The starting design is an antibody Fv that sits on UPF0235 protein OCH239_11785, from Alphaproteobacteria, with both of its chains in contact.

Target sequence: MKPPDLSHLAQPGSTLSLRVTPRASRDAVEETAAGLKVRVTAPPEDGKANAAVQKLLAKALGIAKTRLTLIAGQTSRDKVFRID

Starting design: VH: QVQLQQSDAELVKPGASVKISCKASGYLFIYRSMHWVKQKPEQGLEWIGYINLGFGDAKYNEKFKGKATLTADKSSSTAYMQLNSLTSEDSAVYFCKMYVPNYWGQGTTLTVSS VL: DIVMTQSQKFMSTSLGNRVSVTCKASQNLNKYVAWFQQKPGQSPKTLIYSASKRHSGVPDRFTGSGSGTDFTLTINNVQSEDLAEYFCQQDYNMSQTFGGGTKLEIK

Structure prediction before any mutation:
């Protein structure tokens, strides 16, 4: 199943807040009426969940993952990414 | 770009409540979080809490639990902070703030005076 | 709680000099630190995010460096408009913690 098309959110210079669940049963990106939810199978330790989130989010946005920078919330379920 | 416009300065008596607004211009309101910060004259910055503007839940600095209540209205793209049981210690400038530069509101001066 | 310490509360310098404002964190923050400038009577303005990334429109003479627990804002070729207070902030988690600030005076 393909991730949702989030290209409408891929504005350079903007930021996105996500709600993240690590150690999920599967990887998923969901656009809901309340915002973005991301589930990753990766564990939270050693930045593994954050790297998996970056990869999934970049694919959904239709951009290179090097354009996404985690700028806040390294250890929080709410995370903020900047789109370069 | 995002601009944050805060409500006007307030002069209130001890024991009252006040509700400060912060209107966000631009796109993507529900995909962001709003932080609130207190600054007393000649003092540093003190974090009050943040609200997730889409999911609506807030987290608070323990010092401000019971003092501050954070809410948001998606339809008007406006975040609110209510401050209760005001004392002279609450006299300060209060800022709303989003991440990414120049996303600070202009500040709302609150004066609590008998 | 993560504590951010700016040990230098006041600094004085001359036009054209180089100054460094330091900030120490109570734990490893990787690169999750921002720097703000606040001129008298104004709102804070972000200079640096992610320890070293300059916000658009910020002059090249402002640089951020450091990682882990020790962070530095360097102002090269100080200009008269740099009269301000400078704060660090942690972005490691969503609870924001600010340094106490460093006031820069220019003679």

Numbering runs sequentially along each chain rather than by an antibody scheme. Binding was never measured, so every structure and outcome here is a model's prediction.

Heavy-chain CDR-H1 and CDR-H2 lie against the target's strands around Ser17 and Leu36, while CDR-H3 and the light chain meet the target around Ile71 and Val80. Each step mutates the best design so far and is compared with it.

The first step makes heavy-chain Y50F and G54R. Tyr50 hydrogen-bonds to target Asp78, and Gly54 grazes target Ala34. The variant comes out far behind in the prediction, and the model cannot place it reliably. The missing hydroxyl could matter, as could a long arginine where glycine leaves little room.

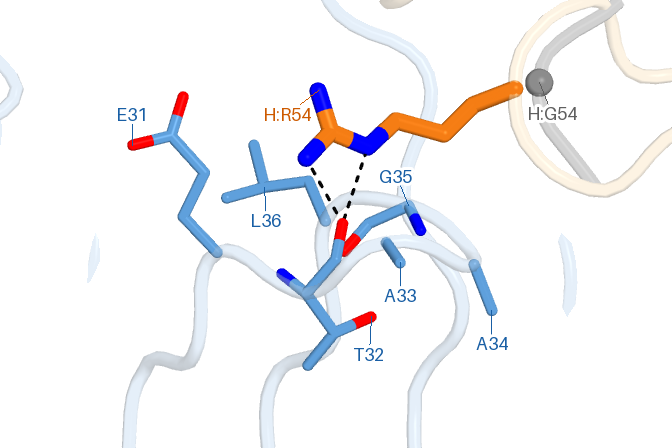
Heavy-chain G54R near target Glu31, Ala34 and Leu36, with the old side chain gray, the new one orange and the target blue. Here and below, any dashes link polar atoms that lie close in one sampled model; the text goes by what most predictions agree on, which may be fewer bonds.

Next come heavy-chain L28D, Y31K and G54Y with light-chain Y92R. Leu28 brushes target Leu9 and Ser14, Gly54 borders target Ala34, and Tyr92 lies against target Gln74 and Thr75. Tyr31 nestles among the target's Leu9, Leu16, Gly35 and Leu36, hydrogen-bonding to its Glu31 and Ser17. Predicted affinity is much lower, with no dependable complex to inspect. Taking a ring out of that hydrophobic patch is one plausible cause, and enlarging Gly54 is another.

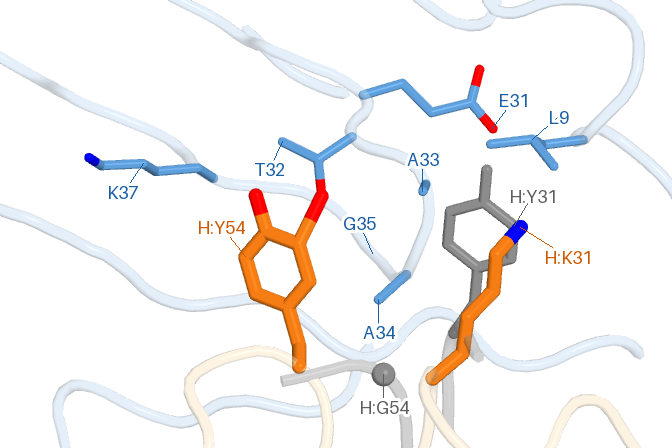
Heavy-chain Y31K and G54Y near target Leu9, Glu31 and Ala34.

Heavy-chain L28Y, F55L and Y103G are then tried with light-chain Y32F. Phe55 rests on the target's Arg19, Ala34, Gly35 and Lys37, and Tyr32 hydrogen-bonds to its Gln74. Leu28 makes only glancing contact and Tyr103 none that lasts. The set is predicted to be neutral. Leu55 keeps most of the old contacts, Phe32 loses the hydrogen bond, and Tyr28 gains one to the backbone of target His8. Gains and losses may cancel.

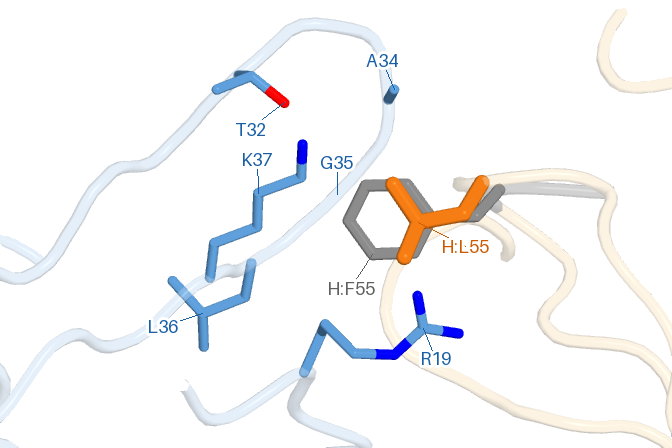
Heavy-chain F55L beside target Arg19, Ala34 and Lys37.

The following step pairs heavy-chain D57S and V100G. Asp57 forms salt bridges with target Arg19 and Arg77, while Val100 skims target Thr15, Ile71 and Arg82. The pair is expected to enhance affinity, and both mutations are carried forward. The binder shifts on the target: Ser57 hydrogen-bonds to target Asp78, heavy-chain Tyr50 loses its bond there, and Gly100 makes a backbone-to-backbone bond with target Thr15. Dropping the valine side chain may let the loop approach that strand, and serine may suit an acidic neighbour better than aspartate does. The credit cannot be divided.

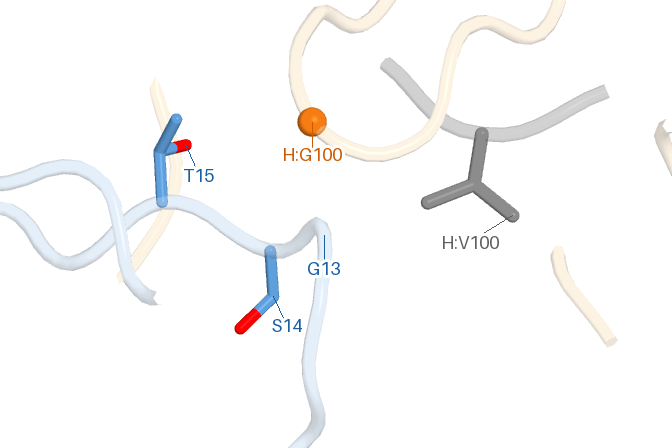
Heavy-chain V100G near target Gly13, Ser14 and Thr15, with the old binder laid onto the new pose.

Heavy-chain Y27R, N52S and F55L now join light-chain N93Y. In this pose Tyr27 hydrogen-bonds to target Gln11, and Phe55 spans the target's Leu18, Arg19 and Ala34 through Lys37. Asn52 lightly touches target Ser17 and Asp78, and Asn93 target Ile71. This variant is less likely to bind, by the model. Arg27 and Tyr93 find no stable partner, heavy-chain Gly100 loses its bond, and Leu55 leaves the target's Ala34 loop for its Ser17, Leu18 and Asp78. Leucine may be too small to cover the site as the ring now does.

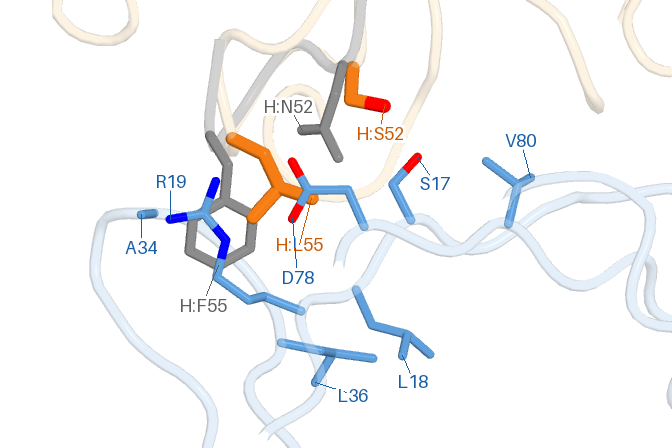
Heavy-chain F55L and N52S among target Ser17, Leu18, Ala34 and Asp78.

Another step makes heavy-chain L28R and Y99D. Leu28 sits loosely by target His8 and Leu9. Tyr99 leans on target Thr15 and Ile71, and its backbone bonds to the threonine. Predicted affinity is about the same. Arg28 remains peripheral, now near target Glu31, and Asp99 hydrogen-bonds to target Thr15 without contacting target Ile71. The ring at 99 appears dispensable.

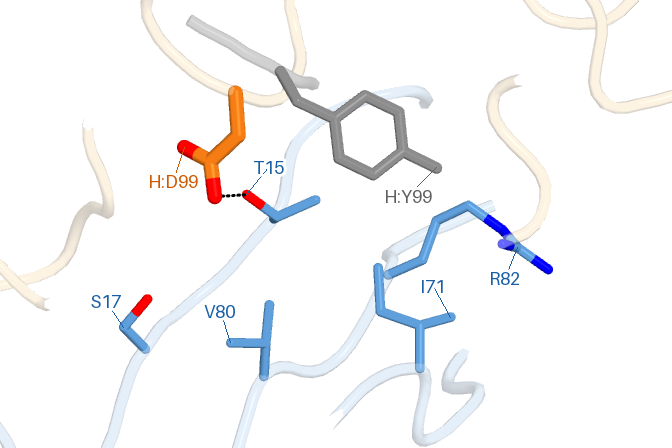
Heavy-chain Y99D near target Thr15, Ile71 and Arg82.

Heavy-chain Y27Q, I30H, F55Q and G100Q follow. Tyr27 bonds to target Gln11, Ile30 lies on target Gly35, Phe55 covers its broad patch, and Gly100 pairs with target Thr15. Together they are predicted to be deleterious. His30 keeps its contact, but Gln27 has none, and Gln100 rests on target Ser14 and Thr15 without the backbone bond. Gln55 is left with a hydrogen bond to the backbone of target Ala34, probably a poor exchange for the surface a ring buries.

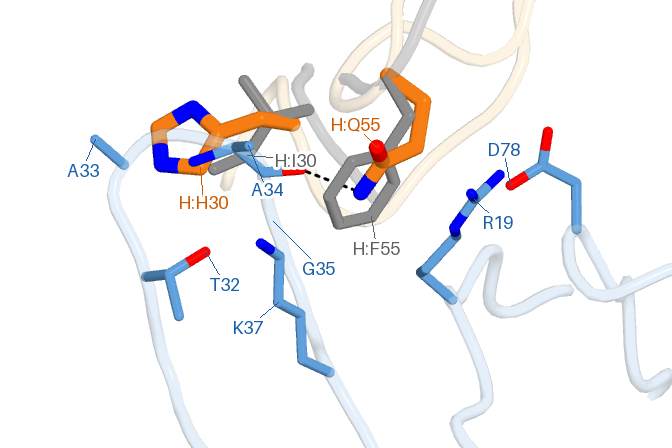
Heavy-chain F55Q and I30H near target Arg19, Ala34 and Gly35.

Heavy-chain Y27S and P101A replace the tyrosine bonded to target Gln11 and a proline that skirts target Gly13 and Ser14. The variant comes out level in the prediction. Neither new residue holds a contact, and heavy-chain Tyr99 and Gly100 lose their backbone bonds to target Thr15. So neither those bonds nor Tyr27 seem essential, which points to other causes for the earlier setbacks that involved them.

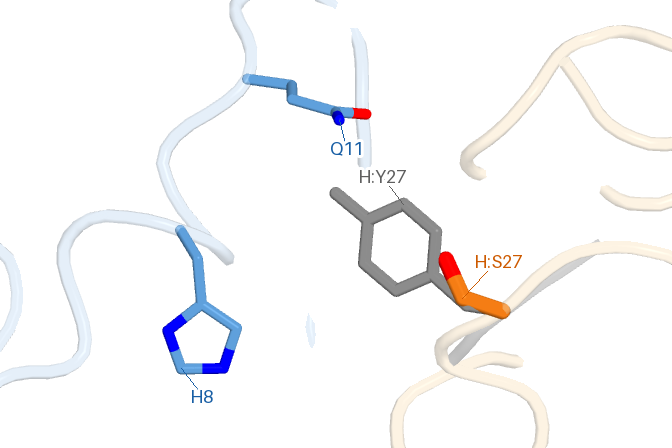
Heavy-chain Y27S near target His8 and Gln11.

Heavy-chain Y99V and P101V alter the same loop, where Tyr99 meets target Thr15 and Ile71 and Pro101 grazes target Gly13 and Ser14. The model finds binding about as likely as before. Val99 still touches target Thr15 and Val101 just reaches target Gly13, while heavy-chain Gly100 again loses its bond. These side chains seem to contribute little.

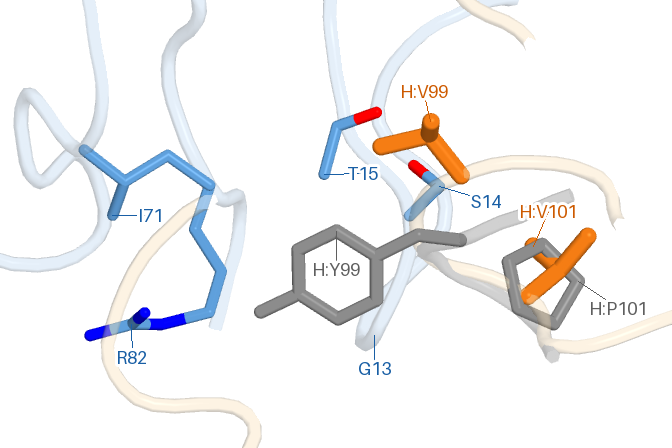
Heavy-chain Y99V and P101V near target Gly13, Thr15 and Ile71.

The next step combines heavy-chain Y31S, S33G and G100S with light-chain Y32R. Tyr31 fills the patch around target Leu9 and Leu36, Ser33 bonds to target Ser17, and Gly100 to target Thr15. Light-chain Tyr32 now lies against target Arg82 and Asp84, hydrogen-bonding to the latter. The set is expected to reduce affinity sharply, and its placement is uncertain. Serine, like lysine earlier, probably cannot substitute for the ring at 31, though an arginine facing target Arg82 could also hurt.

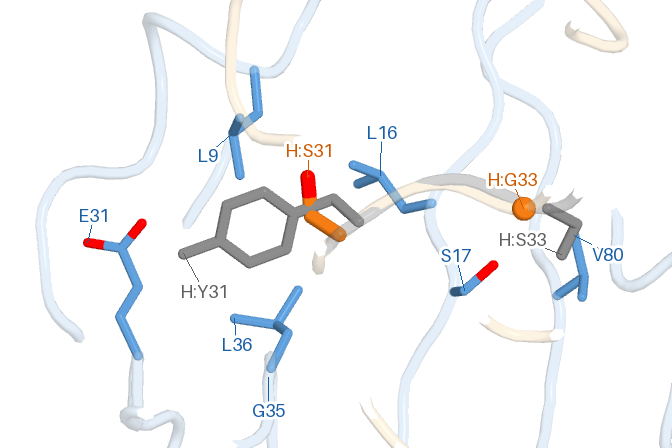
Heavy-chain Y31S and S33G near target Leu9, Ser17, Glu31 and Leu36.

Heavy-chain S33N, N52Q and F55Y are tested with light-chain M94F. Ser33 and Asn52 both meet target Ser17, Phe55 reaches across to the target's Ala34 loop, and Met94 sits on target Ile71, Ala72 and Val80. The predicted effect is neutral. Asn33 loses the serine's hydrogen bond, but Gln52 and Tyr55 bond to the backbones of target Lys79 and Leu36, respectively. Tyr55 keeps much of the old footprint and Phe94 all of it, suggesting that both sites accept these aromatic replacements.

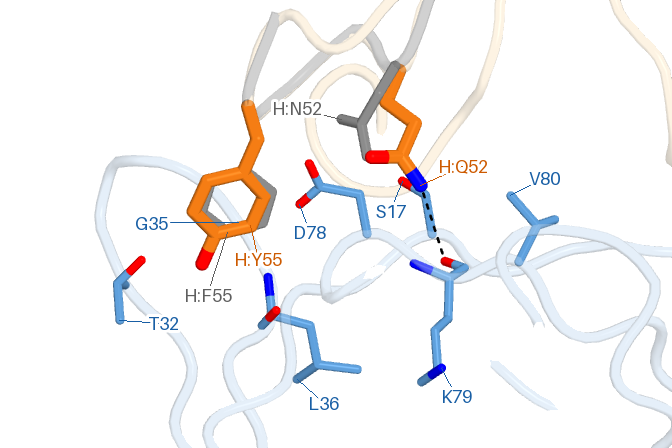
Heavy-chain F55Y and N52Q near target Ser17, Leu36 and Lys79.

Then heavy-chain S57R is paired with light-chain Y92E. Ser57 hydrogen-bonds to target Asp78, and the backbone of Tyr92 to target Arg82. The pair comes out behind in the prediction. Arg57 forms a salt bridge with target Asp78, while Glu92 loses the backbone bond and only brushes target Ile71 and Arg82. The contacts do not settle the cause, but opposite charges need not help: charged groups pay to shed their water.

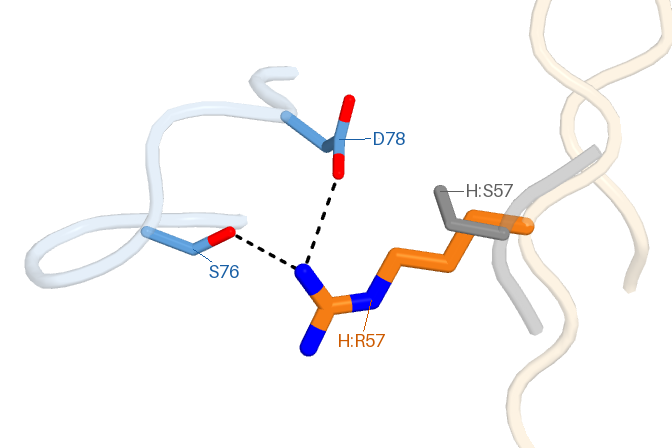
Heavy-chain S57R beside target Ser76 and Asp78.

Heavy-chain I30E, G54R and F55T come with light-chain Y32F. Ile30 and Gly54 border target Gly35 and Ala34, Phe55 lies across both, and Tyr32 bonds to target Asp84. This design is far less likely to bind, by the model, which settles on no trustworthy arrangement. Every variant enlarging Gly54 has fared this way, hinting at a need for glycine's small size or flexibility, though losing the ring at 55 may contribute.

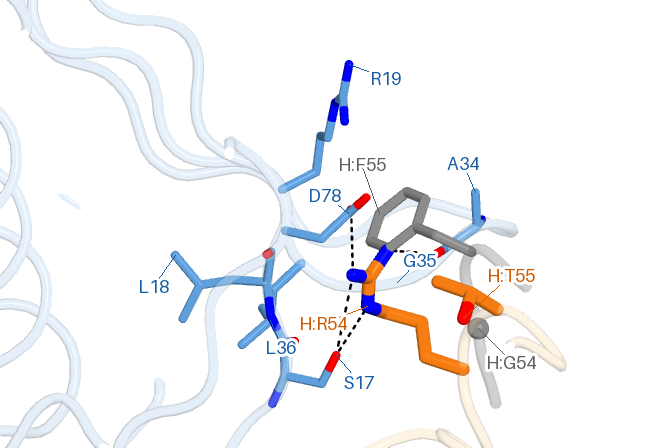
Heavy-chain F55T and G54R near target Arg19, Ala34 and Leu36.

Heavy-chain L28E and F55L change the leucine loosely touching target His8 and Leu9 and the ring reaching from target Leu18 to Lys37. Predicted affinity falls steeply. The binder moves, Glu28 rests on target Leu9, and Leu55 contacts only target Ala34. Heavy-chain Ile30, Ser57 and Lys74 also lose contacts. Leucine was tolerated in the starting pose, so the ring may matter more in the later one. Repulsion from target Glu31 is also possible, since both acidic replacements at 28 occur in much poorer variants.

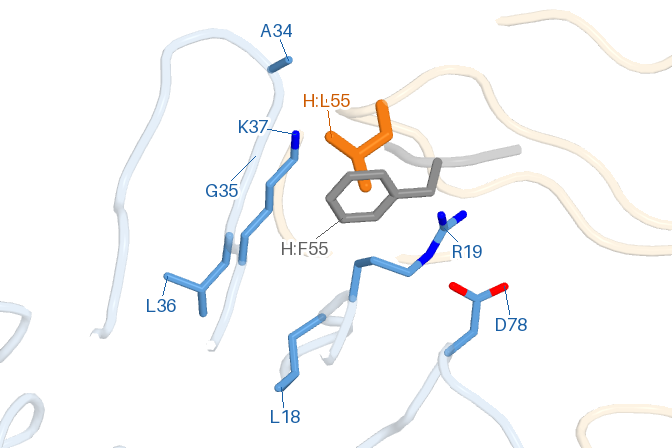
Heavy-chain F55L near target Leu18, Ala34 and Lys37.

Heavy-chain I30T, R32Y and N52L are introduced with light-chain K53R. Ile30 touches target Gly35, Arg32 bonds to the backbone of target Thr15, Asn52 skims target Ser17 and Asp78, and Lys53 has no lasting contact. The set is predicted to be beneficial, and all four are carried forward. Thr30 meets target Ala34, Tyr32 lies over target Thr15 and Leu16, and Leu52 fits against target Ser17, Asp78 and Val80. Arg53 reaches target Pro12, whose backbone gains a bond from light-chain Tyr49. Fuller nonpolar coverage of the strands is a likely reason, although no mutation is isolated.

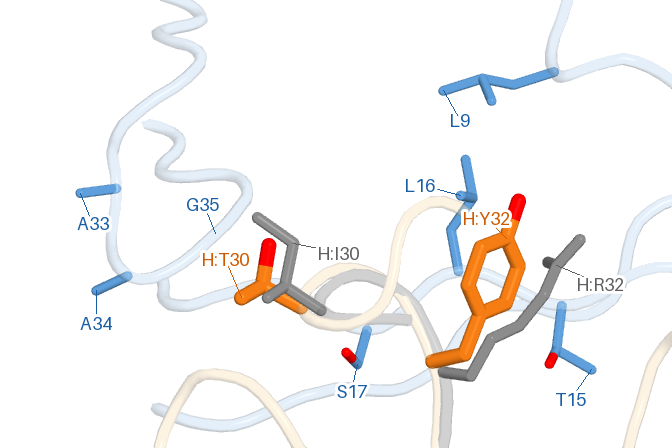
Heavy-chain R32Y and I30T near target Thr15, Leu16 and Ala34.

On this background, heavy-chain Y99D is combined with light-chain Y92I. Tyr99 contacts target Thr15 and Ile71, and the backbone of Tyr92 bonds to target Arg82. Predicted affinity is essentially unchanged, and neither mutation is kept. Asp99 only grazes target Thr15, while Ile92 preserves the backbone bond, which may matter more than the ring at that position.

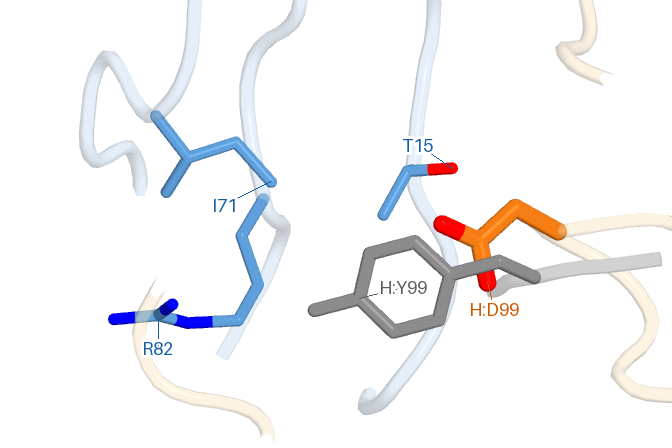
Heavy-chain Y99D by target Thr15, Ile71 and Arg82.

The best design overall carries heavy-chain I30T, R32Y, N52L, D57S and V100G with light-chain K53R. It comes out far ahead of the start in the prediction, with a confidently modelled interface.

Final design: VH: QVQLQQSDAELVKPGASVKISCKASGYLFTYYSMHWVKQKPEQGLEWIGYILLGFGSAKYNEKFKGKATLTADKSSSTAYMQLNSLTSEDSAVYFCKMYGPNYWGQGTTLTVSS VL: DIVMTQSQKFMSTSLGNRVSVTCKASQNLNKYVAWFQQKPGQSPKTLIYSASRRHSGVPDRFTGSGSGTDFTLTINNVQSEDLAEYFCQQDYNMSQTFGGGTKLEIK

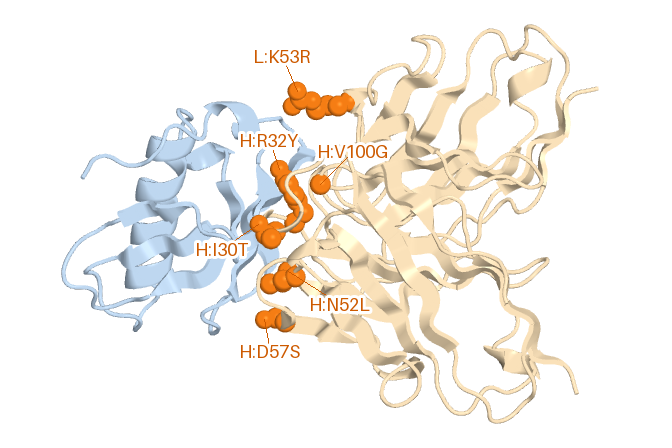
The whole final complex, with the target pale blue, the binder pale orange and side chains that differ from the start as orange spheres.

Because mutations always came in groups, what this target wants must be inferred from patterns. The predictions favor two aromatic anchors: heavy-chain Tyr31, between the target's Leu9, Leu36 and Glu31, and phenylalanine or tyrosine at heavy-chain 55, over the target's Arg19 and Ala34 loop. They favor glycine at heavy-chain 54 and 100, serine at heavy-chain 57 facing target Asp78, and heavy-chain Tyr32 and Leu52 covering the strands at target Leu16 and Val80. In the light chain, they favor keeping Tyr32 against target Arg82 and Asp84, the backbone bond from position 92, and a large hydrophobic residue at 94. Heavy-chain 99 and 101 are forgiving.

The predictions weigh against bulk at heavy-chain 54, non-aromatic residues at heavy-chain 31 or, in the final pose, 55, and acidic residues at heavy-chain 28. Charges at heavy-chain 57 or light-chain 92 also fare poorly. Overall, the model prefers close, largely uncharged contact with this target's strands to added salt bridges.